# A nanobody against an antibiotic biosynthesis monooxygenase

The target is an antibiotic biosynthesis monooxygenase from Betaproteobacteria, possibly a single domain of the full protein. The site is a patch of beta strands and neighboring loops, with a small contribution from a helix.

Target sequence: MLALLFEFQPLQGCLPRYLEIASKLRPSLLQTDGFIYIDRFQSLTRPEVYLSHSLWRDEASIARWRRFEPHFVAQVEAREHILAGYRLRISTVLEKQASVNAVYDQKPGKPVVVLQIQYRELSGSGSHLERQNEGVPQVPKETFQSLNHPSWFLAVRNTDLQSFAPQGISLGQSQILTTPANYPGIVTARVDRDYSMHERSEAPQFHRSCPLHPSSL

The starting binder is a nanobody of 123 residues: ELQLVESGGGLVQAGGSLTVSCAASGFTFSTYNMGWSRQAPGKERELVAMINPFGGTKYADTVEGRFTISRDNAKNTLYLQMNSLKPEDTAMYYCVAIRFYTDLTEIKPTLYWGQGTQVTVSG

Predicted structure:
Amino acid sequence: MLALLFEFQPLQGCLPRYLEIASKLRPSLLQTDGFIYIDRFQSLTRPEVYLSHSLWRDEASIARWRRFEPHFVAQVEAREHILAGYRLRISTVLEKQASVNAVYDQKPGKPVVVLQIQYRELSGSGSHLERQNEGVPQVPKETFQSLNHPSWFLAVRNTDLQSFAPQGISLGQSQILTTPANYPGIVTARVDRDYSMHERSEAPQFHRSCPLHPSSL
Amino acid sequence: ELQLVESGGGLVQAGGSLTVSCAASGFTFSTYNMGWSRQAPGKERELVAMINPFGGTKYADTVEGRFTISRDNAKNTLYLQMNSLKPEDTAMYYCVAIRFYTDLTEIKPTLYWGQGTQVTVSG
């Protein structure tokens, strides 16, 4: 199983256009063999940043979706007219009982990055789930709120290999959950690919407004 | 000086309908999560509906299918359409503005309340 984390920053005023395109593609996405789950989120700490998070059966399923011509055309439009920047991480979901050797890439000189993806729902009473530090070094996390389900939150941490401890240390508070059809708790995933528009996003700033967004709407 | 002013409360017969509204000022309304809470006499406050800036909604099980939350960001106004009203819906209804924040361990809401509008369902 693969977990995709597509972080994106729309050009000012372009979020409605992005969401409109995504909505038009959704029927085709839901019919794609190997598609499991998608939702979209807003960062609580970087309000201009959004996350499209999806789960897929395998690499071939992702490749079929990327080659689907309406989606390919939409990706080109997004890069040229809708997005100021993006970062895409494609990661392999690890089983809870995965050995330390299964986490290692075995490639000398390439660091292995492990993601902890935590799904949370706040109760209707305004309560929230508590977490305690478990004696493991605290790693930075980013928390996102679902665009579709306002009580639903996603927290993402990068953990290094030293933080990926045997079960019951850093991840031991969470149940093993299957993600396909059920409300997920925690997903641990090894990052296989991580790429972005960093050079273009960090170049001498271009400050274009969304060329297709009717600012009067 | 965040302000939330509810209106549209009143007396209605069981099975009837009512819309309450909330006028918001003193903050950027379009960026806040908004909600409706109610408090019946002798009971705790209950969040009955929430809506985010993007139109995503959540309802309490006790009102789902009967109540509809909506917002007009151009008018800085929150609405609650209440249909098929029951005597147990009798309560003070509060507009609430909600901002989530996080530390390293938890997600916490900051809540801002209106003064409320009374809804009374007879029969």

Every structure and binding outcome here comes from prediction, and nothing has been measured. Numbering runs sequentially along each chain, without an antibody scheme. Substitutions are always in the binder, and each design is compared with the best so far, called the template.

All three of the nanobody's binding loops meet the target at the start. CDR1 supplies a hydrogen bond, while CDR2 and CDR3 mix hydrophobic packing with polar contacts.

## The aromatic contacts of CDR3 and CDR2

Would you agree that F to Y at position 100, with E to D at position 106, makes a better binder? The prediction disagrees: it binds worse.

In the template, F100 sits against the target's L44, L122, Q145 and F153, and E106 hydrogen-bonds to target H128. Tyrosine brings a hydroxyl into a mostly oily patch, and aspartate shortens the acid's reach. Either could hurt, but the variant has no reliable pose to inspect.

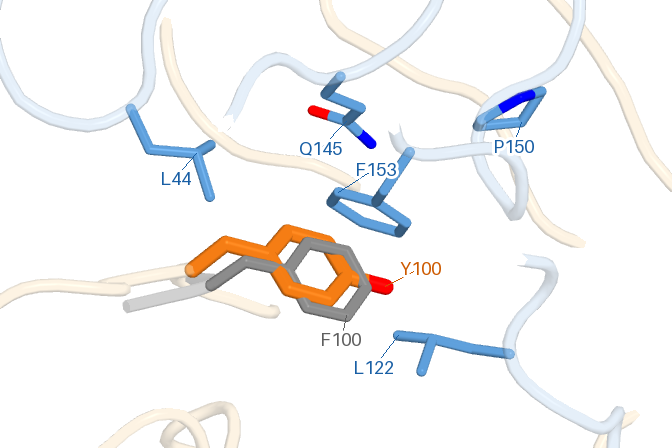
F to Y at position 100, overlaid on the template's pose, with the old side chain gray, the new one orange and target residues including L44, L122 and F153 blue. Each close-up shows one of several predicted models, with close polar atoms joined by dashes; a bond that most other predictions lack is treated as absent in the text.

Is F to L at position 54, with K to T at position 58, an improvement? No, it is a predicted step backward.

The binder's F54 nestles among target L15, Q42, Y50 and L147, while its K58 forms a salt bridge with target E121. Leucine offers less surface than the ring, and threonine has no charge. Both are plausible costs, though the modelled complex is too uncertain to confirm them.

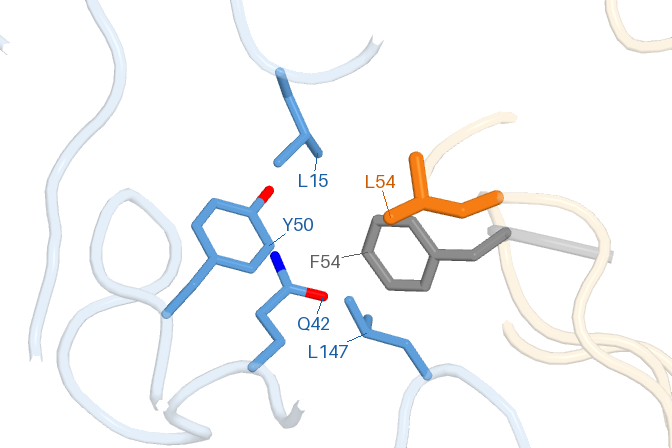
F to L at position 54, among target L15, Q42, Y50 and L147.

## Along CDR3 and the edge of CDR2

What would you expect T to M at position 57 and L to G at position 104 to do to binding? They are predicted to strengthen it, and this design becomes the template.

Position 57 only grazes target N148 and P150, before and after. The binder's L104 has a backbone hydrogen bond to target K141, whereas G104 merely brushes target V139, P140 and K141. The pose shifts, and binder I107 gains packing against target R120. Glycine's flexibility may let CDR3 settle differently, but neither substitution can be credited alone.

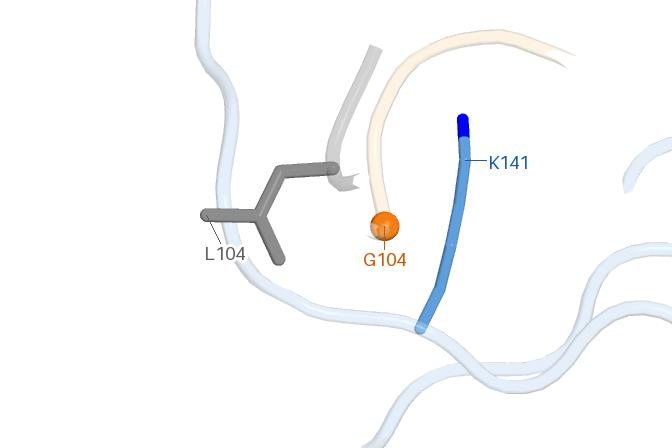
L to G at position 104 near target K141, with the old binder laid onto the new pose.

Is F to Y at position 100, on its own, a gain, a loss or neutral? It is a large predicted loss.

The template's F100 touches target L44, L122, L129, Q145 and F153, and the tyrosine version cannot be placed with confidence. The only difference is a hydroxyl, which suggests that this largely hydrophobic pocket lacks either the room or a hydrogen-bond partner for it.

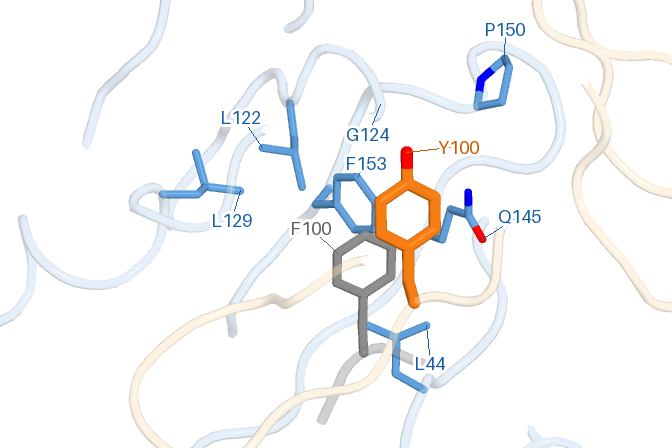
F to Y at position 100, surrounded by target L44, L122, L129, Q145 and F153.

How do I to V at position 98 and T to S at position 105 change affinity? They are expected to lower it sharply.

Binder I98 lightly touches target L129, and in this template T105 rests on target V136, P137 and Q138. Each substitution removes just one methyl group, yet no dependable pose emerges. Lost packing, against the target or within the loop, may be responsible.

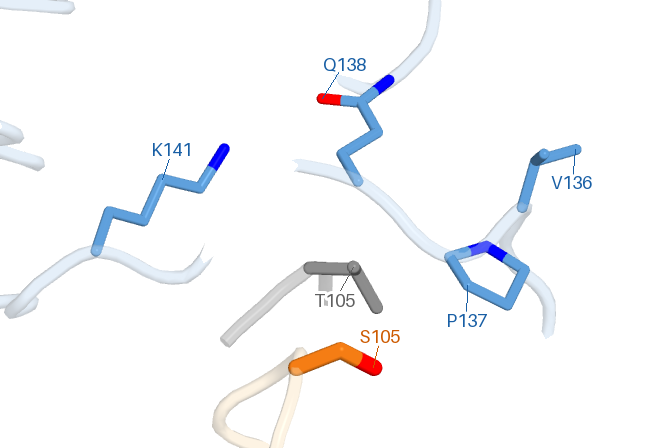
T to S at position 105, overlaid on the template's pose beside target V136, P137 and Q138.

Is G to R at position 56, with I to L at position 98, an upgrade or a downgrade? It is a steep predicted downgrade.

Binder G56 skims target L147, N148 and P150, and binder I98 makes similarly little contact. Arginine could crowd the target's loop or strain a turn that needs glycine, while leucine could reshape the base of CDR3. Without a trustworthy pose, these remain guesses.

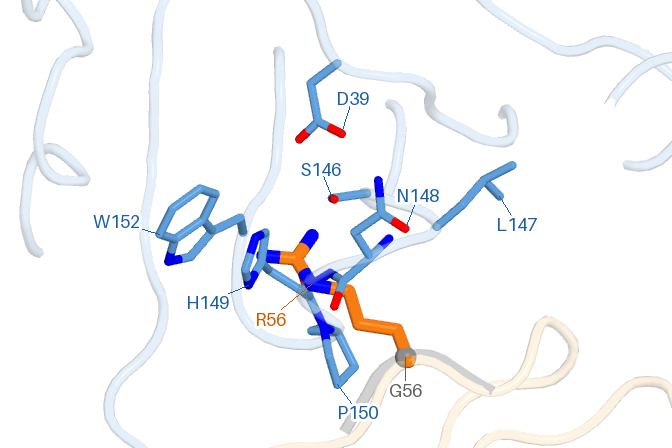
G to R at position 56, overlaid on the template's pose near target L147, N148 and P150.

Suppose someone claims that G to S at position 56, with L to H at position 111, improves binding. Does the prediction agree? No, it has the variant binding far worse.

The template's L111 leans on target E130, and the variant's placement is unresolved. Even a small side chain at position 56 accompanies a poor result, hinting that glycine matters there, although the histidine could also be to blame.

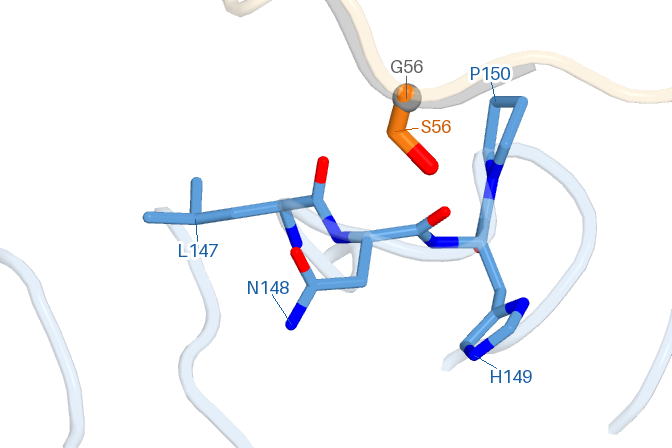
G to S at position 56, overlaid on the template's pose beside target L147 through P150.

Do G to K at position 104 and L to K at position 111 improve on the template? No, they are a long step backward in predicted binding.

Binder G104 lies near target K141, so a lysine there might meet charge repulsion as well as stiffen the loop. A lysine at position 111 could in principle pair with target E130, but there is no credible pose to show it.

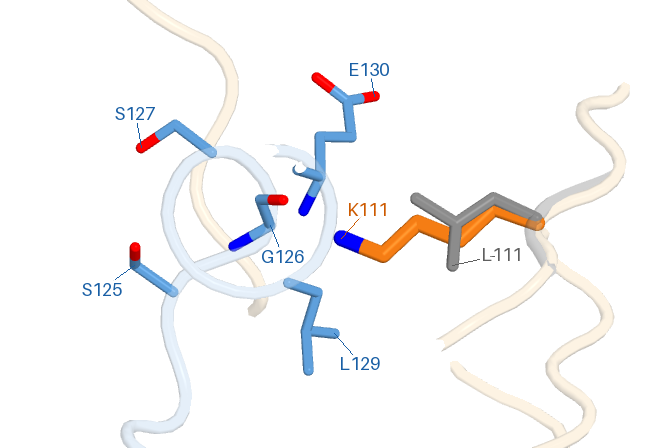
L to K at position 111, overlaid on the template's pose near target L129 and E130.

## The hydrogen bonds of CDR2 and CDR1

What should N to L at position 52 and F to Y at position 54 do to binding, if anything? They are predicted to weaken it.

Binder N52 hydrogen-bonds to the backbone of target S146 and L147, which a leucine side chain cannot do. Tyrosine adds a hydroxyl to a ring already packed against target L15, Q42, Y50 and L147. The new arrangement is uncertain, and either change could contribute.

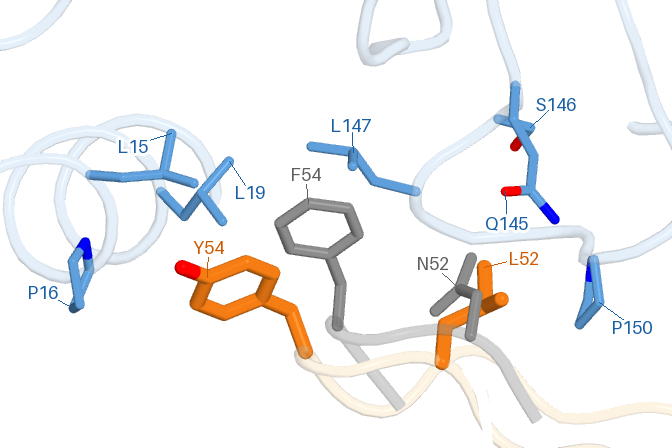
N to L at position 52 and F to Y at position 54, near target L15, S146, L147 and P150.

Would you call N to D at position 52, with Y to R at position 101, a gain, a loss or neutral? It is computed to be a heavy loss.

Aspartate has asparagine's shape but lacks its hydrogen-bond donor, so it may suit the target's backbone poorly. Binder Y101 only grazes target L44, though it could support CDR3 internally. The variant finds no convincing pose, leaving both explanations open.

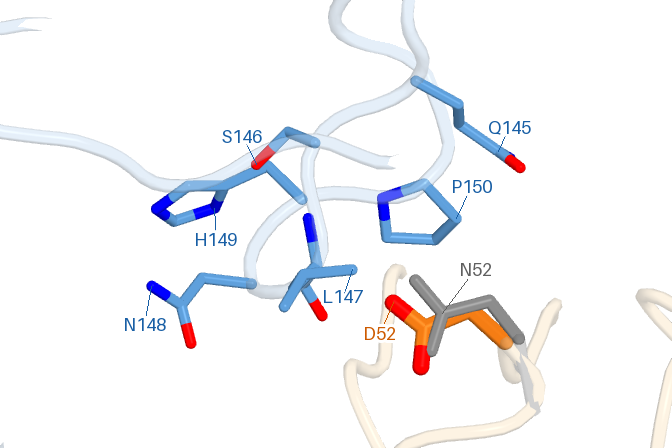
N to D at position 52, overlaid on the template's pose beside target S146, L147 and P150.

How does N to H at position 33 affect affinity? It is predicted to lower it greatly.

Binder N33 hydrogen-bonds to target Q145, and with histidine the complex is no longer well defined. Histidine can form hydrogen bonds too, so the likely trouble is the size or geometry of its ring.

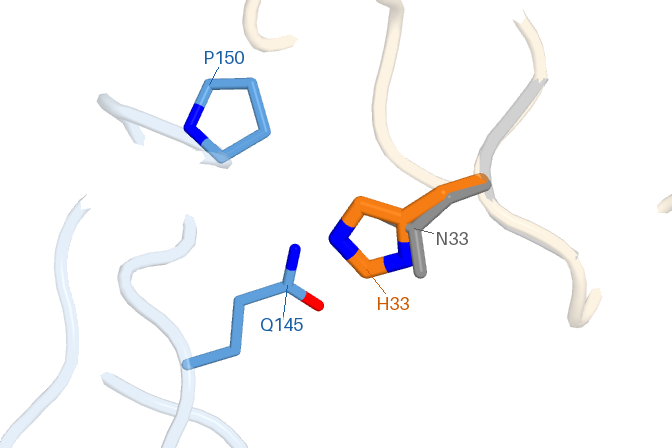
N to H at position 33, overlaid on the template's pose near target Q145 and P150.

## CDR3 and the surface around target K141

Are I to D at position 107 and P to M at position 109 an upgrade or a downgrade? They are a predicted upgrade, and both pass into the template.

Binder I107 packs against target R120, L122, T143 and F153. Aspartate keeps contact with target T143, adds a hydrogen bond to it and forms a salt bridge with target K141. Position 109 trades packing on target L129 for a light touch on target L122, and binder T102 loses its packing on target T143. Charge pairing plausibly outweighs the lost packing, though removing proline may also help.

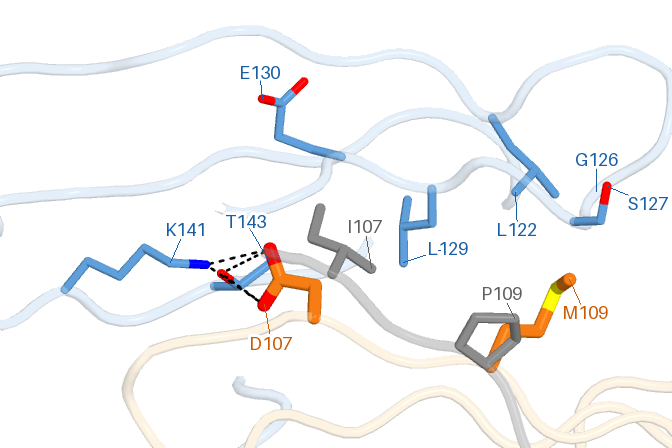
I to D at position 107 and P to M at position 109, with target L122, L129, K141 and T143.

Would you agree that T to F at position 105 gives a better binder? The prediction agrees, and this design becomes the template.

By now T105 only brushes target K141. Phenylalanine reaches target V139 and P140, a nonpolar surface well suited to a ring. Nearby, binder G104 gains a backbone-to-backbone hydrogen bond with target K141, and binder D107 packs against target R120. The binder's framework residue L47 also meets target G126, while its M50 loses contact with target S151. The ring probably helps seat the whole loop.

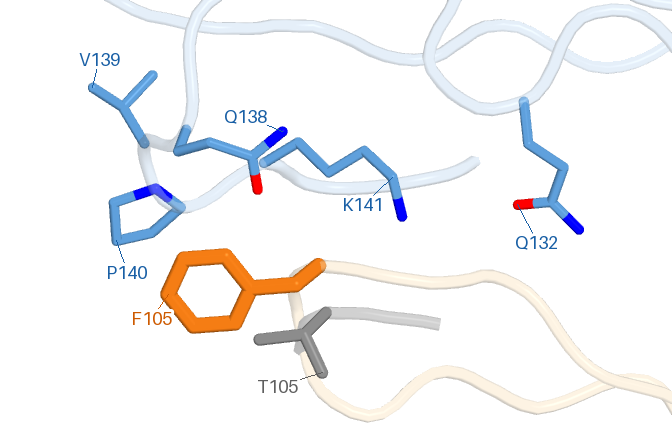
T to F at position 105, beside target V139, P140 and K141.

Is Y to N at position 101 an improvement? No, modelled binding takes a step backward.

Tyrosine makes only glancing contact with target L44, and asparagine has no consistent contact at all. Elsewhere, binder D107 loses its packing on target R120 and a backbone hydrogen bond to target Q132. Binder L47 leaves target G126, although binder M50 regains target S151. The tyrosine may therefore matter mainly for holding CDR3 in shape.

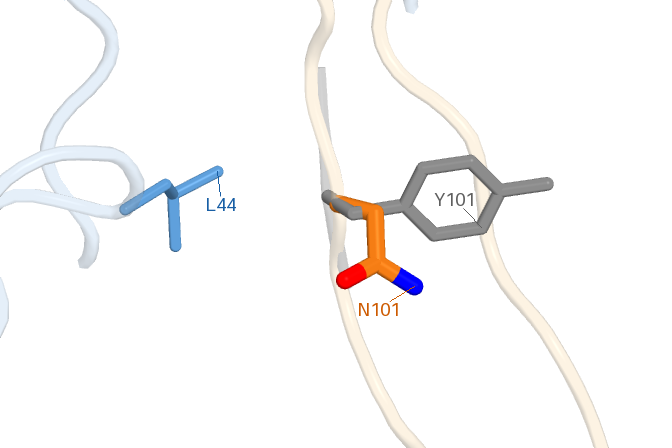
Y to N at position 101, near target L44.

Do G to A at position 104 and L to R at position 111 amount to a gain, a loss or no change? They amount to a large predicted loss.

Alanine keeps the backbone bond to target K141 and adds packing on target P140. Arginine hydrogen-bonds to the backbone of target S125, where leucine only skims target G126. Other contacts come and go: binder T102 gains target L44 and T143, for example, while binder F100 loses target Q145. The contacts do not explain so large a drop.

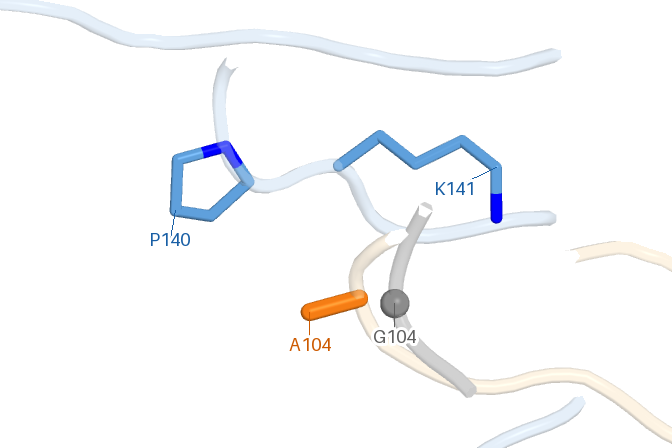
G to A at position 104, beside target P140 and K141.

What happens to affinity with Y to W at position 101 and G to N at position 104? It is expected to fall steeply.

Tryptophan grazes target L44 just as tyrosine does, asparagine retains the backbone bond to target K141, and binder T102 gains packing on target T45. Nothing here accounts for the result, although strain within the loop is possible.

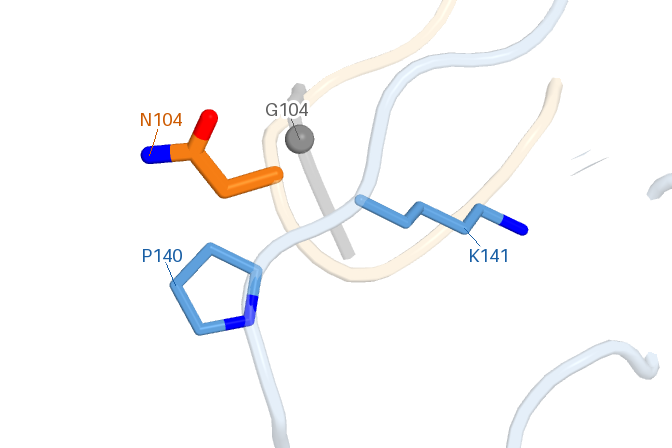
G to N at position 104, beside target P140 and K141.

Is F to Y at position 54, with D to Y at position 107, an upgrade or a downgrade? It is a severe predicted downgrade.

In this template, D107 forms salt bridges with target R120 and K141 and a hydrogen bond with target T143. A bulky, neutral tyrosine cannot keep those salt bridges. The extra hydroxyl at position 54 may add to the damage, and the variant has no settled pose.

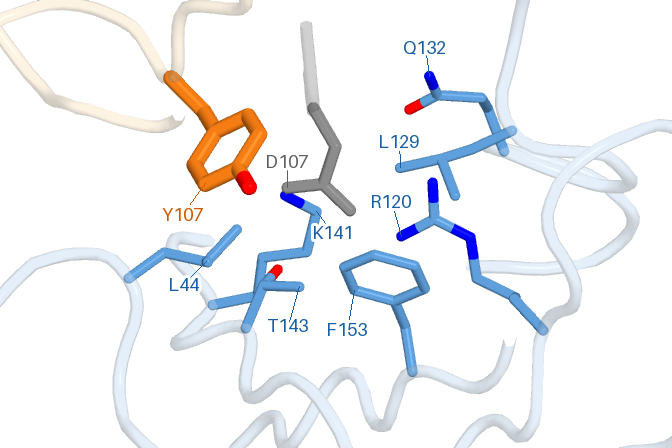
D to Y at position 107, overlaid on the template's pose among target R120, K141 and T143.

Is it fair to claim that F to D at position 105, with D to I at position 107, binds better? No, it is predicted to bind far worse.

Binder D105 forms salt bridges with target K141 and R157, but gives up the ring's packing on target V139 and P140. Binder I107 rests against target T143 and F153 without aspartate's polar network, and binder G104 loses its backbone bond to target K141. Where the acid and the hydrophobic group sit appears to matter more than simply having both.

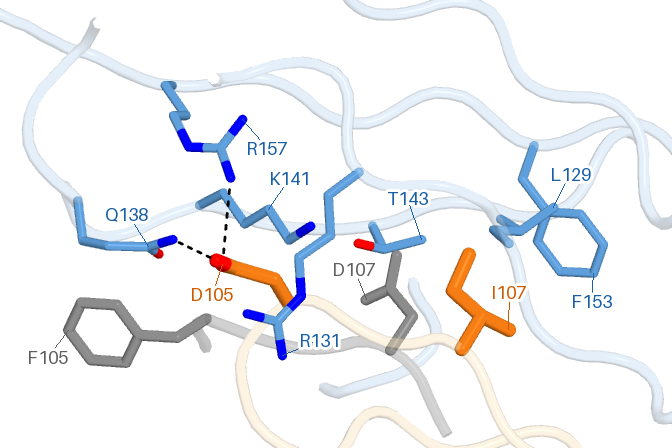
F to D at position 105 and D to I at position 107, with target K141, T143, F153 and R157.

## The whole interface

The best design carries T to M at position 57, L to G at position 104, T to F at position 105, I to D at position 107 and P to M at position 109. It is predicted to bind far better than the starting nanobody, and its interface is modelled with confidence.

Its sequence is: ELQLVESGGGLVQAGGSLTVSCAASGFTFSTYNMGWSRQAPGKERELVAMINPFGGMKYADTVEGRFTISRDNAKNTLYLQMNSLKPEDTAMYYCVAIRFYTDGFEDKMTLYWGQGTQVTVSG

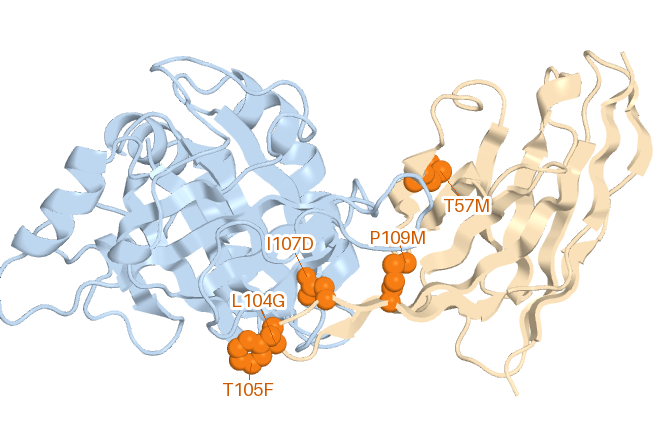
The final complex, with the target pale blue, the binder pale orange and side chains that differ from the start as orange spheres.

The predictions favor phenylalanine on three largely nonpolar patches. Binder F100 fits against target L44, L122 and F153, binder F105 covers target V139 and P140, and binder F54 meets target L15, Y50 and L147. Single substitutions support the first two, while position 54 changes only alongside other positions.

They also favor precisely placed polar groups: asparagine at position 33 for target Q145, asparagine at position 52 for the backbone of target S146 and L147, lysine at position 58 for target E121, and aspartate at position 107 for target R120 and K141. Of these, only position 33 is tested alone. Around them, the favored binder keeps glycines at positions 56 and 104 and tyrosine at position 101, possibly for loop shape, and lays M109 against target L122 and G126 through H128.

The predictions argue against adding a hydroxyl at position 100, putting histidine at position 33 or shrinking position 101 to asparagine. On the evidence of paired substitutions, they also disfavor replacing either glycine or moving the acid from position 107 to 105, even when the change brings new contacts.